# Tuning a nanobody against an antibiotic biosynthesis monooxygenase

The target is an antibiotic biosynthesis monooxygenase from Alphaproteobacteria.

Target sequence: MSKHALFLHHRTKPGARDAVQQVWQKHMQPAIEANEGHEVYVYSFGIGPDTICAFQVYGSAEDANAFLKIPAYLAYELEVAPLLDGPPHVEVLRPQWIKGKSFAQPGPVKL

Starting nanobody, numbered sequentially along the chain: QVQLQESGGGLVQAGSSLRLACAATGSISRILLTGWYRQAPGKQRGMVAIITSSGNTRYADSVKGRFTISRDNAKNTVYLQMNSLKPEDTATYYCHALLDDDDDDDDEAGHYWGQGTQVTVSS

Here is the predicted structure of the unmutated complex.
């Protein structure tokens, strides 16, 4: 099975990284959680103060393209744009080997 | 391949107007989101105005009420009408588009940029 991965690199305006994360949490996190097409998503701050990276794995290129069309993604792009130094730099990847552990679900957040 | 070409920049005096155009050419799929960014020397590139496929818009606070973004889907062209120009609007203006591309080429992301057009506003 051919997986489709993306590496995204965002540059934020100085001091805006937490605000970018809040916009992402508002729109992207719920959509990613609900999206069966996402197999992996890792949202990371860079070591420097103005960098955010996201590594994503989809089951297929069609799944990746479908995500670009959902209202939450477009709303995220619209709301986040004034906080960024432009749209993300995106690199398309074909995973050759993957190792991962099962991650525990958030147990303390019940009800 | 898809190319974005800006036009309409120039040197004008404060209070003047300019209209920028960005034409998309090549194998054009649907434009999901497009807009204008600007960069002055020594500054980061910043959003000026963006518009989605549904017509929703957003503007930088510094241009709100003076600039208007619009699009002509039949011509794959986005316009920025810039009124009441100020010296602080001086920058290179870049067009950006997010395309709905079903091409199987792994080297293509959905984001495309133009080469930029210079706008210089003298006091």
């Amino acid at each position: 099975m051919s997986k489709h991965a993306l590496f995204l690199h965002h540059r934020t305006k100085p001091g805006a990284r937490d605000a970018v994360q809040q916009v992402w949490q508002k729109h992207m996190q719920p959509a990613i959680e609900a999206n069966e097409g996402h197999e992996v998503y890792v949202y990371s701050f860079g070591i420097g103060p103005d960098t955010i990276c996201a590594f994503q794995v989809y089951g297929s290129a069609e799944d990746a393209n479908a995500f670009l069309k959902i209202p939450a993604y477009l709303a995220y792009e619209l709301e986040v744009a004034p906080l960024l130094d432009g749209p993300p730099h995106v690199e398309v990847l074909r995973p050759q080997w993957i190792k991962g552990k099962s991650f525990a679900q958030p147990g303390p957040v019940k009800l | 391949q898809v190319q974005l070409q800006e036009s309409g920049g120039g040197l004008v005096q404060a209070g003047s107007s300019l209209r920028l155009a960005c034409a998309a050419t090549g194998s054009i799929s649907r434009i999901l989101l497009t807009g204008w960014y600007r960069q002055a020397p020594g500054k980061q590139r910043g959003m000026v105005a963006i518009i989605t496929s549904s017509g929703n818009t957003r503007y930088a606070d510094s241009v709100k009420g003076r600039f208007t973004i619009s699009r002509d889907n039949a011509k794959n062209t986005v316009y920025l009408q810039m009124n009441s120009l100020k010296p602080e609007d001086t920058a290179t203006y870049y067009c950006h588009a997010l395309l709905d591309d079903d091409d199987d080429d792994d080297d293509e992301a959905g984001h495309y940029w133009g080469q930029g057009t210079q706008v210089t506003v003298s006091s």

Every structure and outcome here is a computed prediction, with no experimental confirmation.

## Arginine 58 to asparagine, glutamate 108 to valine

Problem: Are these two binder replacements a predicted upgrade or downgrade?

Solution: An upgrade, and both are kept. In CDR2, Arg58 only rests against the target's Leu78, while Asn58 also hydrogen-bonds to its backbone. In CDR3, Glu108 grazes the target's Val92, and Val108 makes no lasting contact. The short amide's new bond may explain the gain, though neither replacement is tested alone.

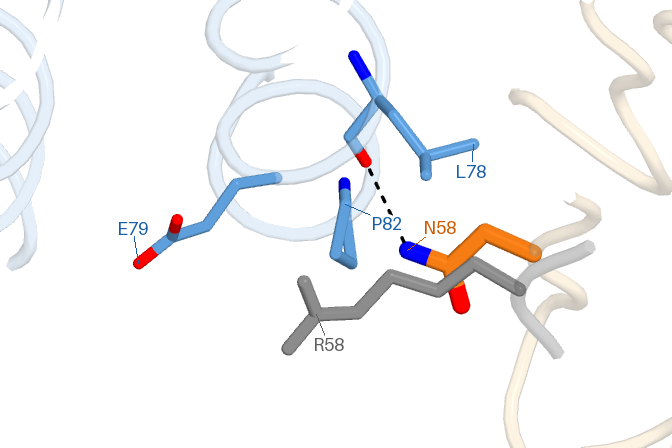
Arginine 58 to asparagine near the target's Leu78, Glu79 and Pro82, with the old side chain gray, the new one orange and target residues blue. These views use one predicted model apiece and draw its polar contacts as dashes; the description keeps to bonds found in a majority of the models.

## Threonine 52 to arginine, aspartate 100 to threonine

Problem: In the model, does this pair tighten or loosen the complex?

Solution: It loosens it greatly and is discarded. CDR2's Thr52 lies against the target's Leu78, and CDR3's Asp100 forms a salt bridge with the target's Lys69. The variant has no reliable placement, so its contacts are unknown. A bulky charge beside leucine could be responsible, as could the loss of aspartate.

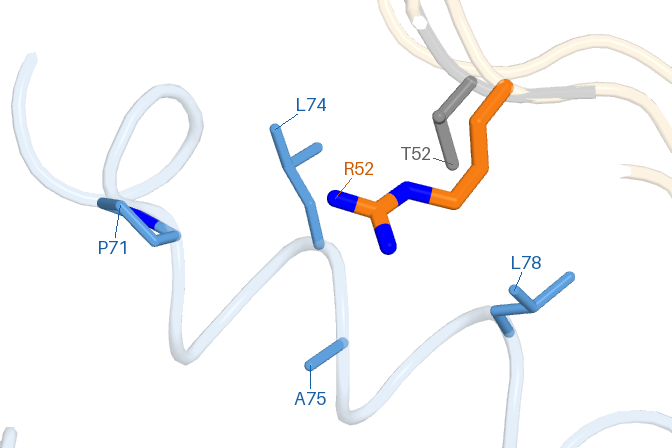
Threonine 52 to arginine near the target's Leu74, Ala75 and Leu78.

## Aspartate 100 to arginine

Problem: What happens to predicted affinity with this CDR3 replacement?

Solution: It falls, so Asp100 stays. Arg100 touches the target's Asn65 but trades the salt bridge for a like charge near Lys69, the probable cost. The binder's Asp107 and Ala109 gain backbone hydrogen bonds to Asn65, while its Leu32 and Leu98 lose contact with Lys69 and Leu68, respectively.

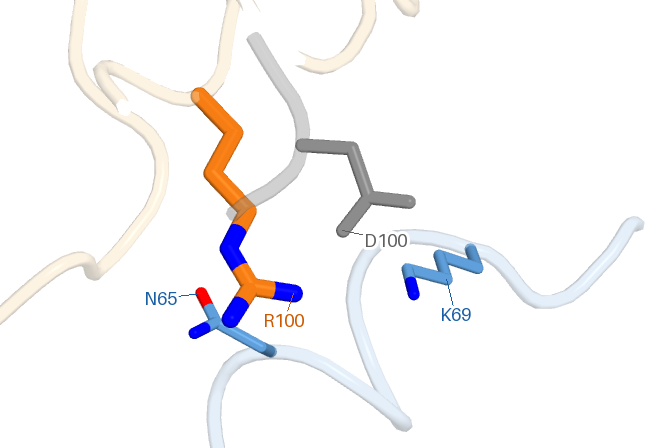
Aspartate 100 to arginine near the target's Asn65 and Lys69.

## Serine 53 to asparagine

Problem: How does this CDR2 variant compare with the best design so far?

Solution: It probably outperforms it, and Asn53 is carried forward. Ser53 has no stable contact, and the slightly longer asparagine just brushes the target's Leu74. So faint a touch does not explain the predicted gain.

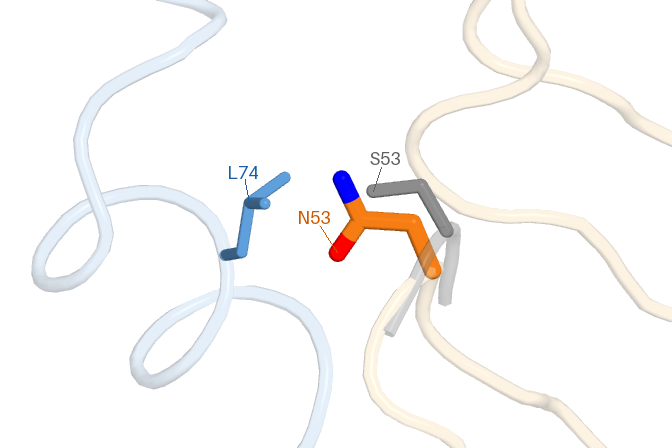
Serine 53 to asparagine near the target's Leu74.

## Threonine 57 to lysine

Problem: Would this CDR2 replacement make predicted binding worse or better?

Solution: Neither, and Thr57 remains. Both side chains only skim the target's Leu78, suggesting a peripheral position with room for extra length and charge.

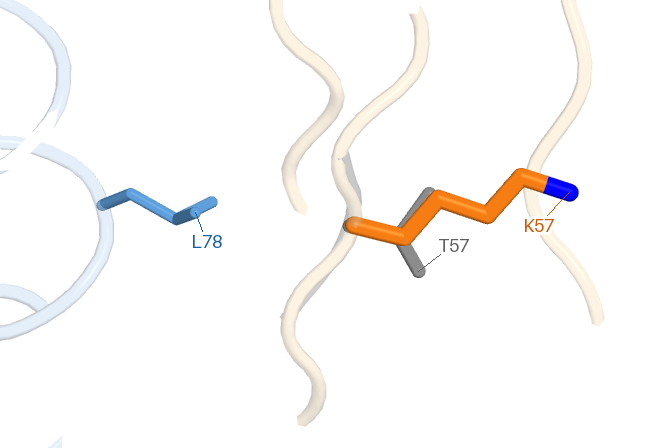
Threonine 57 to lysine near the target's Leu78.

## Asparagine 56 to phenylalanine, asparagine 58 to leucine

Problem: Is this CDR2 variant a predicted upgrade or downgrade?

Solution: A large downgrade, and it is dropped. Beforehand, Asn56 grazes the target's Leu78, while Asn58 bonds to that backbone and nestles against Leu78 and Pro82. Afterwards, the model cannot place the binder with confidence. Leucine's side chain cannot hydrogen-bond, which may matter, but the phenylalanine could also be at fault.

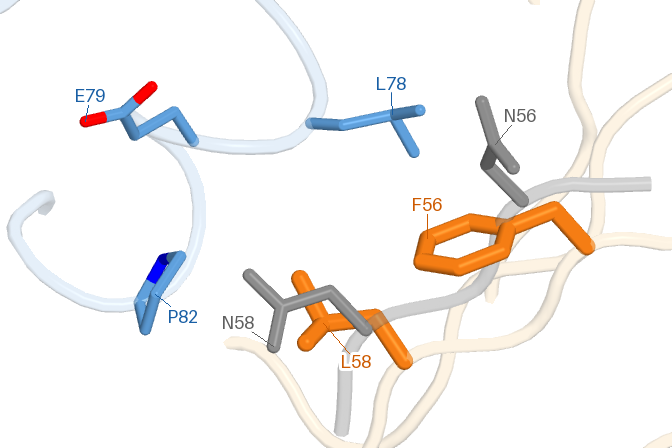
Asparagine 58 to leucine and asparagine 56 to phenylalanine near the target's Leu78, Glu79 and Pro82.

## Leucine 33 to histidine

Problem: Does this CDR1 replacement tighten or loosen the modelled complex?

Solution: It loosens it sharply, so Leu33 stays. Leucine lightly touches the target's Leu74, Glu77 and Leu78, whereas histidine presses against Glu77. A polar ring may fit poorly beside two leucines, but the contacts alone do not account for so large a drop.

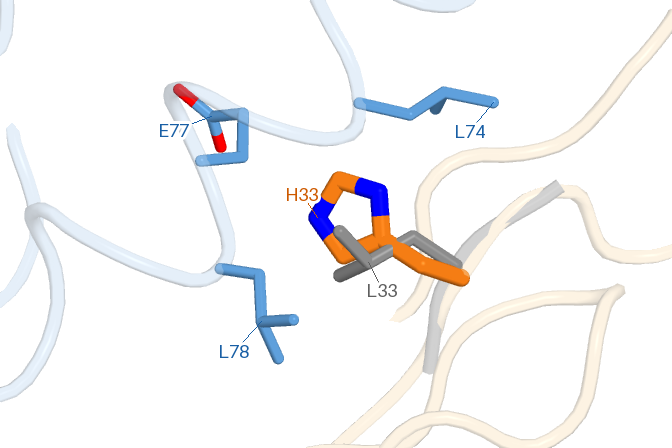
Leucine 33 to histidine near the target's Leu74, Glu77 and Leu78.

## Asparagine 58 to lysine

Problem: What happens to predicted affinity with lysine at this CDR2 position?

Solution: It falls, and Asn58 is retained. Lysine still lies against the target's Leu78 and Pro82 but loses the hydrogen bond to the Leu78 backbone. The binder's framework Arg45 also loses contact with the target's Pro87. This single replacement suggests that position 58 benefits from hydrogen bonding as well as packing.

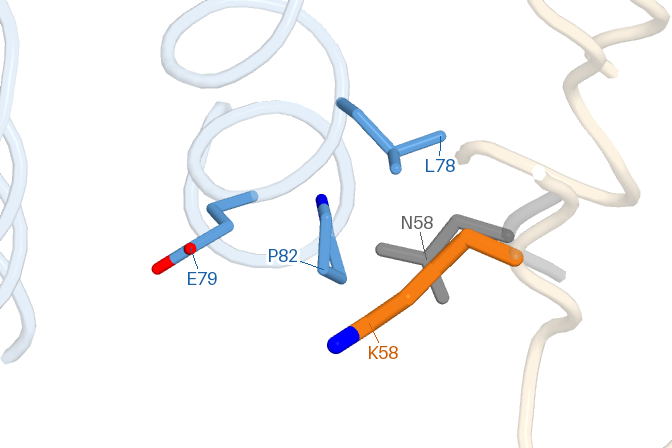
Asparagine 58 to lysine near the target's Leu78, Glu79 and Pro82.

## Serine 29 to leucine, alanine 109 to valine

Problem: How does this variant compare with the best design so far?

Solution: It probably outperforms it, and both replacements are adopted. CDR1 position 29 makes no lasting contact either way. In CDR3, Ala109 touches the target's Asn65, while the larger Val109 also reaches Leu68 and Lys69 and bonds to Asn65 through its backbone. The binder's Asp107 gains a backbone hydrogen bond to Asn65 and a salt bridge with Lys69. Valine may seat the loop on this helix, though its effect is not isolated.

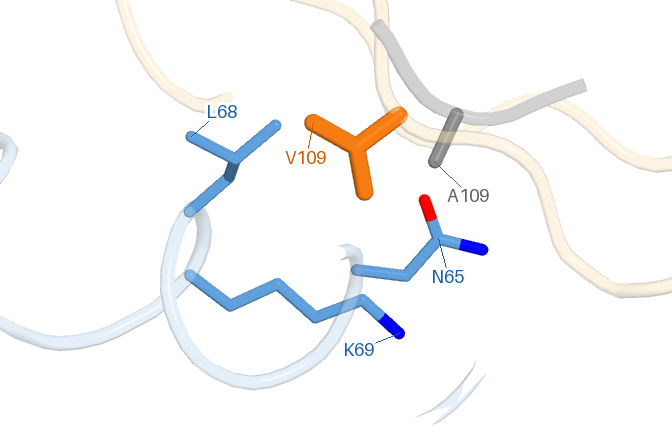
Alanine 109 to valine near the target's Asn65, Leu68 and Lys69.

## Leucine 32 to proline, aspartate 106 to tyrosine

Problem: Would this pair make predicted binding worse or better?

Solution: Worse, so neither is kept. CDR1's Leu32 spans the target's Lys69 and Leu74, but proline reaches only Leu74. CDR3's Tyr106 replaces a like charge near the target's Glu62 with packing on Glu62 and Asn65. However, the binder's Asp107 loses its hydrogen bond and salt bridge, and its Asn58 stops packing against Leu78. These losses may outweigh the relief from repulsion.

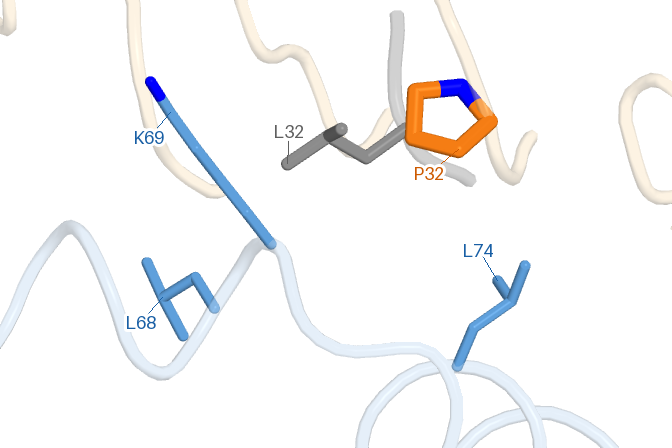
Leucine 32 to proline near the target's Leu68, Lys69 and Leu74.

## Leucine 33 to tyrosine, asparagine 58 to serine

Problem: Is this variant a predicted upgrade or downgrade?

Solution: A downgrade, and it is set aside. Tyr33 keeps leucine's contact with the target's Glu77 and adds a hydrogen bond to it. Ser58 still touches the target's Leu78 but loses the backbone bond and the Pro82 contact, perhaps because it is too short. Elsewhere, the binder's Tyr37 gains the target's Pro87, and its Leu32 loses Leu74. Either replacement could carry the cost.

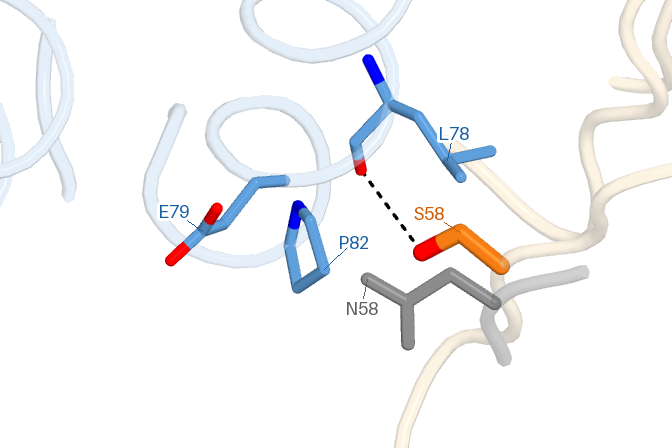
Asparagine 58 to serine near the target's Leu78, Glu79 and Pro82.

## Histidine 111 to tyrosine

Problem: Does this CDR3 replacement tighten or loosen the modelled complex?

Solution: It tightens it, and Tyr111 is carried forward. Both residues hydrogen-bond to the target's Tyr73. The new contacts arise elsewhere: the binder's Tyr37 meets the target's Pro87, and its Ile50 meets Ala81. The larger ring may preserve the bond while letting the binder settle more snugly.

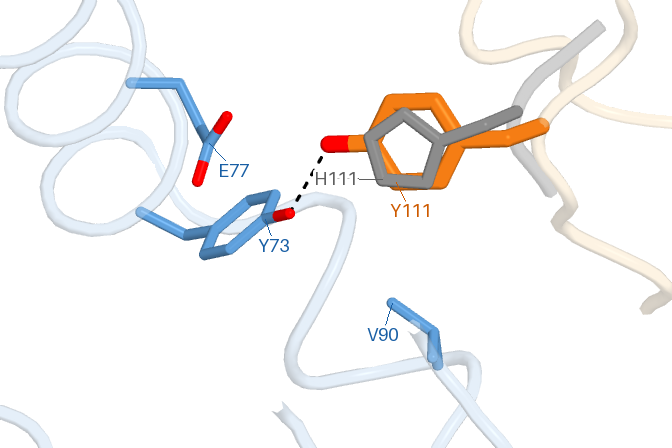
Histidine 111 to tyrosine near the target's Tyr73, Glu77 and Val90.

## Arginine 30 to methionine, leucine 98 to glutamate

Problem: What happens to predicted affinity with these two replacements?

Solution: It falls, and both are dropped. In CDR1, Met30 removes a like charge near the target's Lys69 and makes no lasting contact. In CDR3, Glu98 gives up leucine's packing against the target's Leu68 and Tyr73 and puts a negative charge near Glu77. The binder's Ile50 also loses Ala81, and its Val109 stops packing against Asn65. An acid in a hydrophobic spot is the likelier cause, though the pair is tested only together.

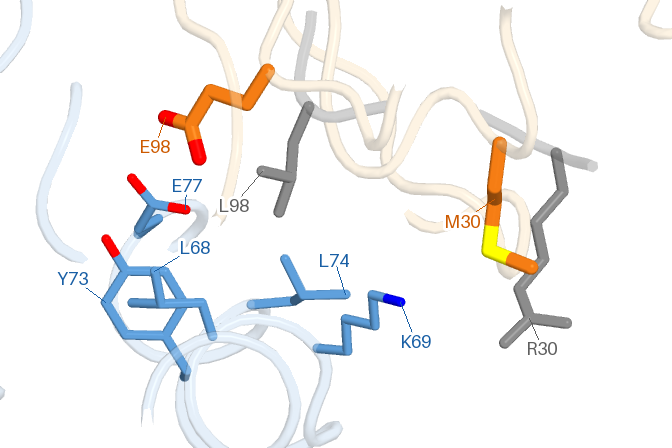
Leucine 98 to glutamate and arginine 30 to methionine near the target's Leu68, Lys69, Tyr73 and Glu77.

## Threonine 57 to glycine, aspartate 100 to tryptophan

Problem: How does this variant compare with the best design so far?

Solution: It probably matches it, so neither replacement is adopted. Position 57 skims the target's Leu78 as before. Asp100 by now only packs against the target's Lys69, as does tryptophan, and the binder's Arg30 is no longer close to that lysine. With Asp107 supplying the salt bridge, position 100 may be able to do without an acid.

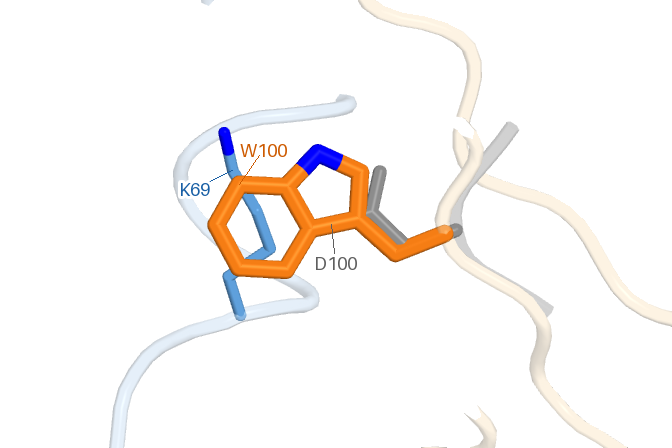
Aspartate 100 to tryptophan near the target's Lys69.

## Leucine 98 to phenylalanine, aspartate 107 to serine

Problem: Would this CDR3 pair make predicted binding worse or better?

Solution: Worse, and it is discarded. Phe98 keeps the target's Leu68 and Tyr73 and adds Leu74. Ser107 keeps the backbone bond to the target's Asn65 but, being uncharged, loses the Lys69 salt bridge. The binder's Leu32 and Ile50 lose Lys69 and Ala81, respectively. The missing charge, crowding by the ring, or both may be responsible.

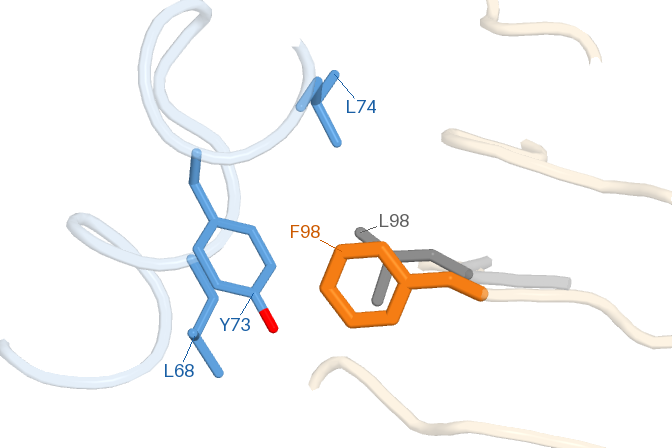
Leucine 98 to phenylalanine near the target's Leu68, Tyr73 and Leu74.

## Leucine 32 to asparagine, asparagine 58 to tyrosine

Problem: Is this variant a predicted upgrade or downgrade?

Solution: A large downgrade, and neither replacement is kept. No dependable binding arrangement emerges. The pair removes both Leu32, which covers the target's Lys69 and Leu74, and Asn58, which bonds to the target's Leu78 backbone. Either loss could matter.

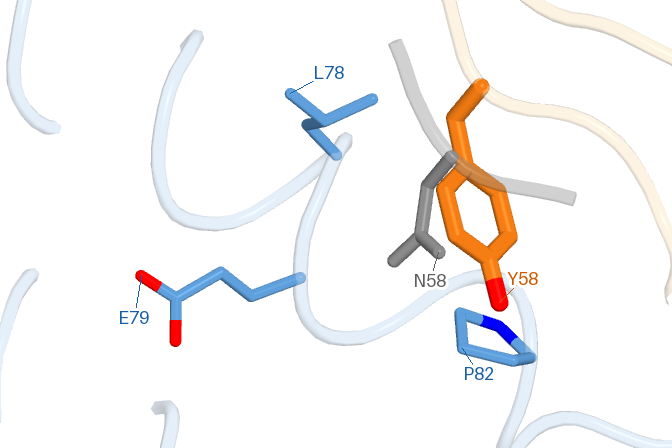
Asparagine 58 to tyrosine near the target's Leu78, Glu79 and Pro82.

## What this target wants from a binder

The best design overall is the histidine 111 to tyrosine variant, which also carries Leu29, Asn53, Asn58, Val108 and Val109. It is predicted to bind far better than the starting nanobody, with a confidently modelled interface.

Final sequence: QVQLQESGGGLVQAGSSLRLACAATGSILRILLTGWYRQAPGKQRGMVAIITNSGNTNYADSVKGRFTISRDNAKNTVYLQMNSLKPEDTATYYCHALLDDDDDDDDVVGYYWGQGTQVTVSS

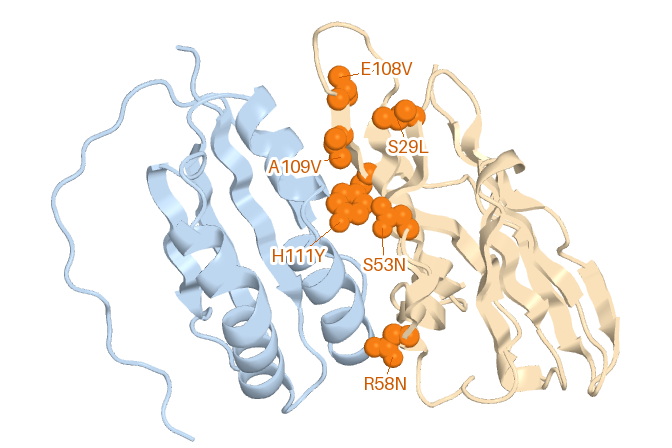
The final complex, with the target pale blue, the binder pale orange and side chains that differ from the start as orange spheres.

The predictions favor aliphatic side chains along the target's helical surface. The binder's Leu32, Leu33, Leu98 and Val109 together cover the target's Asn65, Leu68, Lys69, Tyr73, Leu74 and Glu77. The binder's Met47, Ile50 and Thr52 cover the stretch from Leu74 to Pro82, while its framework Tyr37, Arg45 and Trp113 meet the loop residue Pro87.

They also favor three polar anchors on the binder: asparagine at 58 for the Leu78 backbone, aspartate at 107 for Lys69 and Asn65, and tyrosine at 111 for Tyr73. Asparagine at 53 helps for unclear reasons, and position 57 appears tolerant.

The clearest things to avoid are histidine at 33, lysine at 58 and arginine at 100. Paired replacements warn, less certainly, against arginine at 52, an acid or a ring at 98, and giving up Leu32 or Asp107.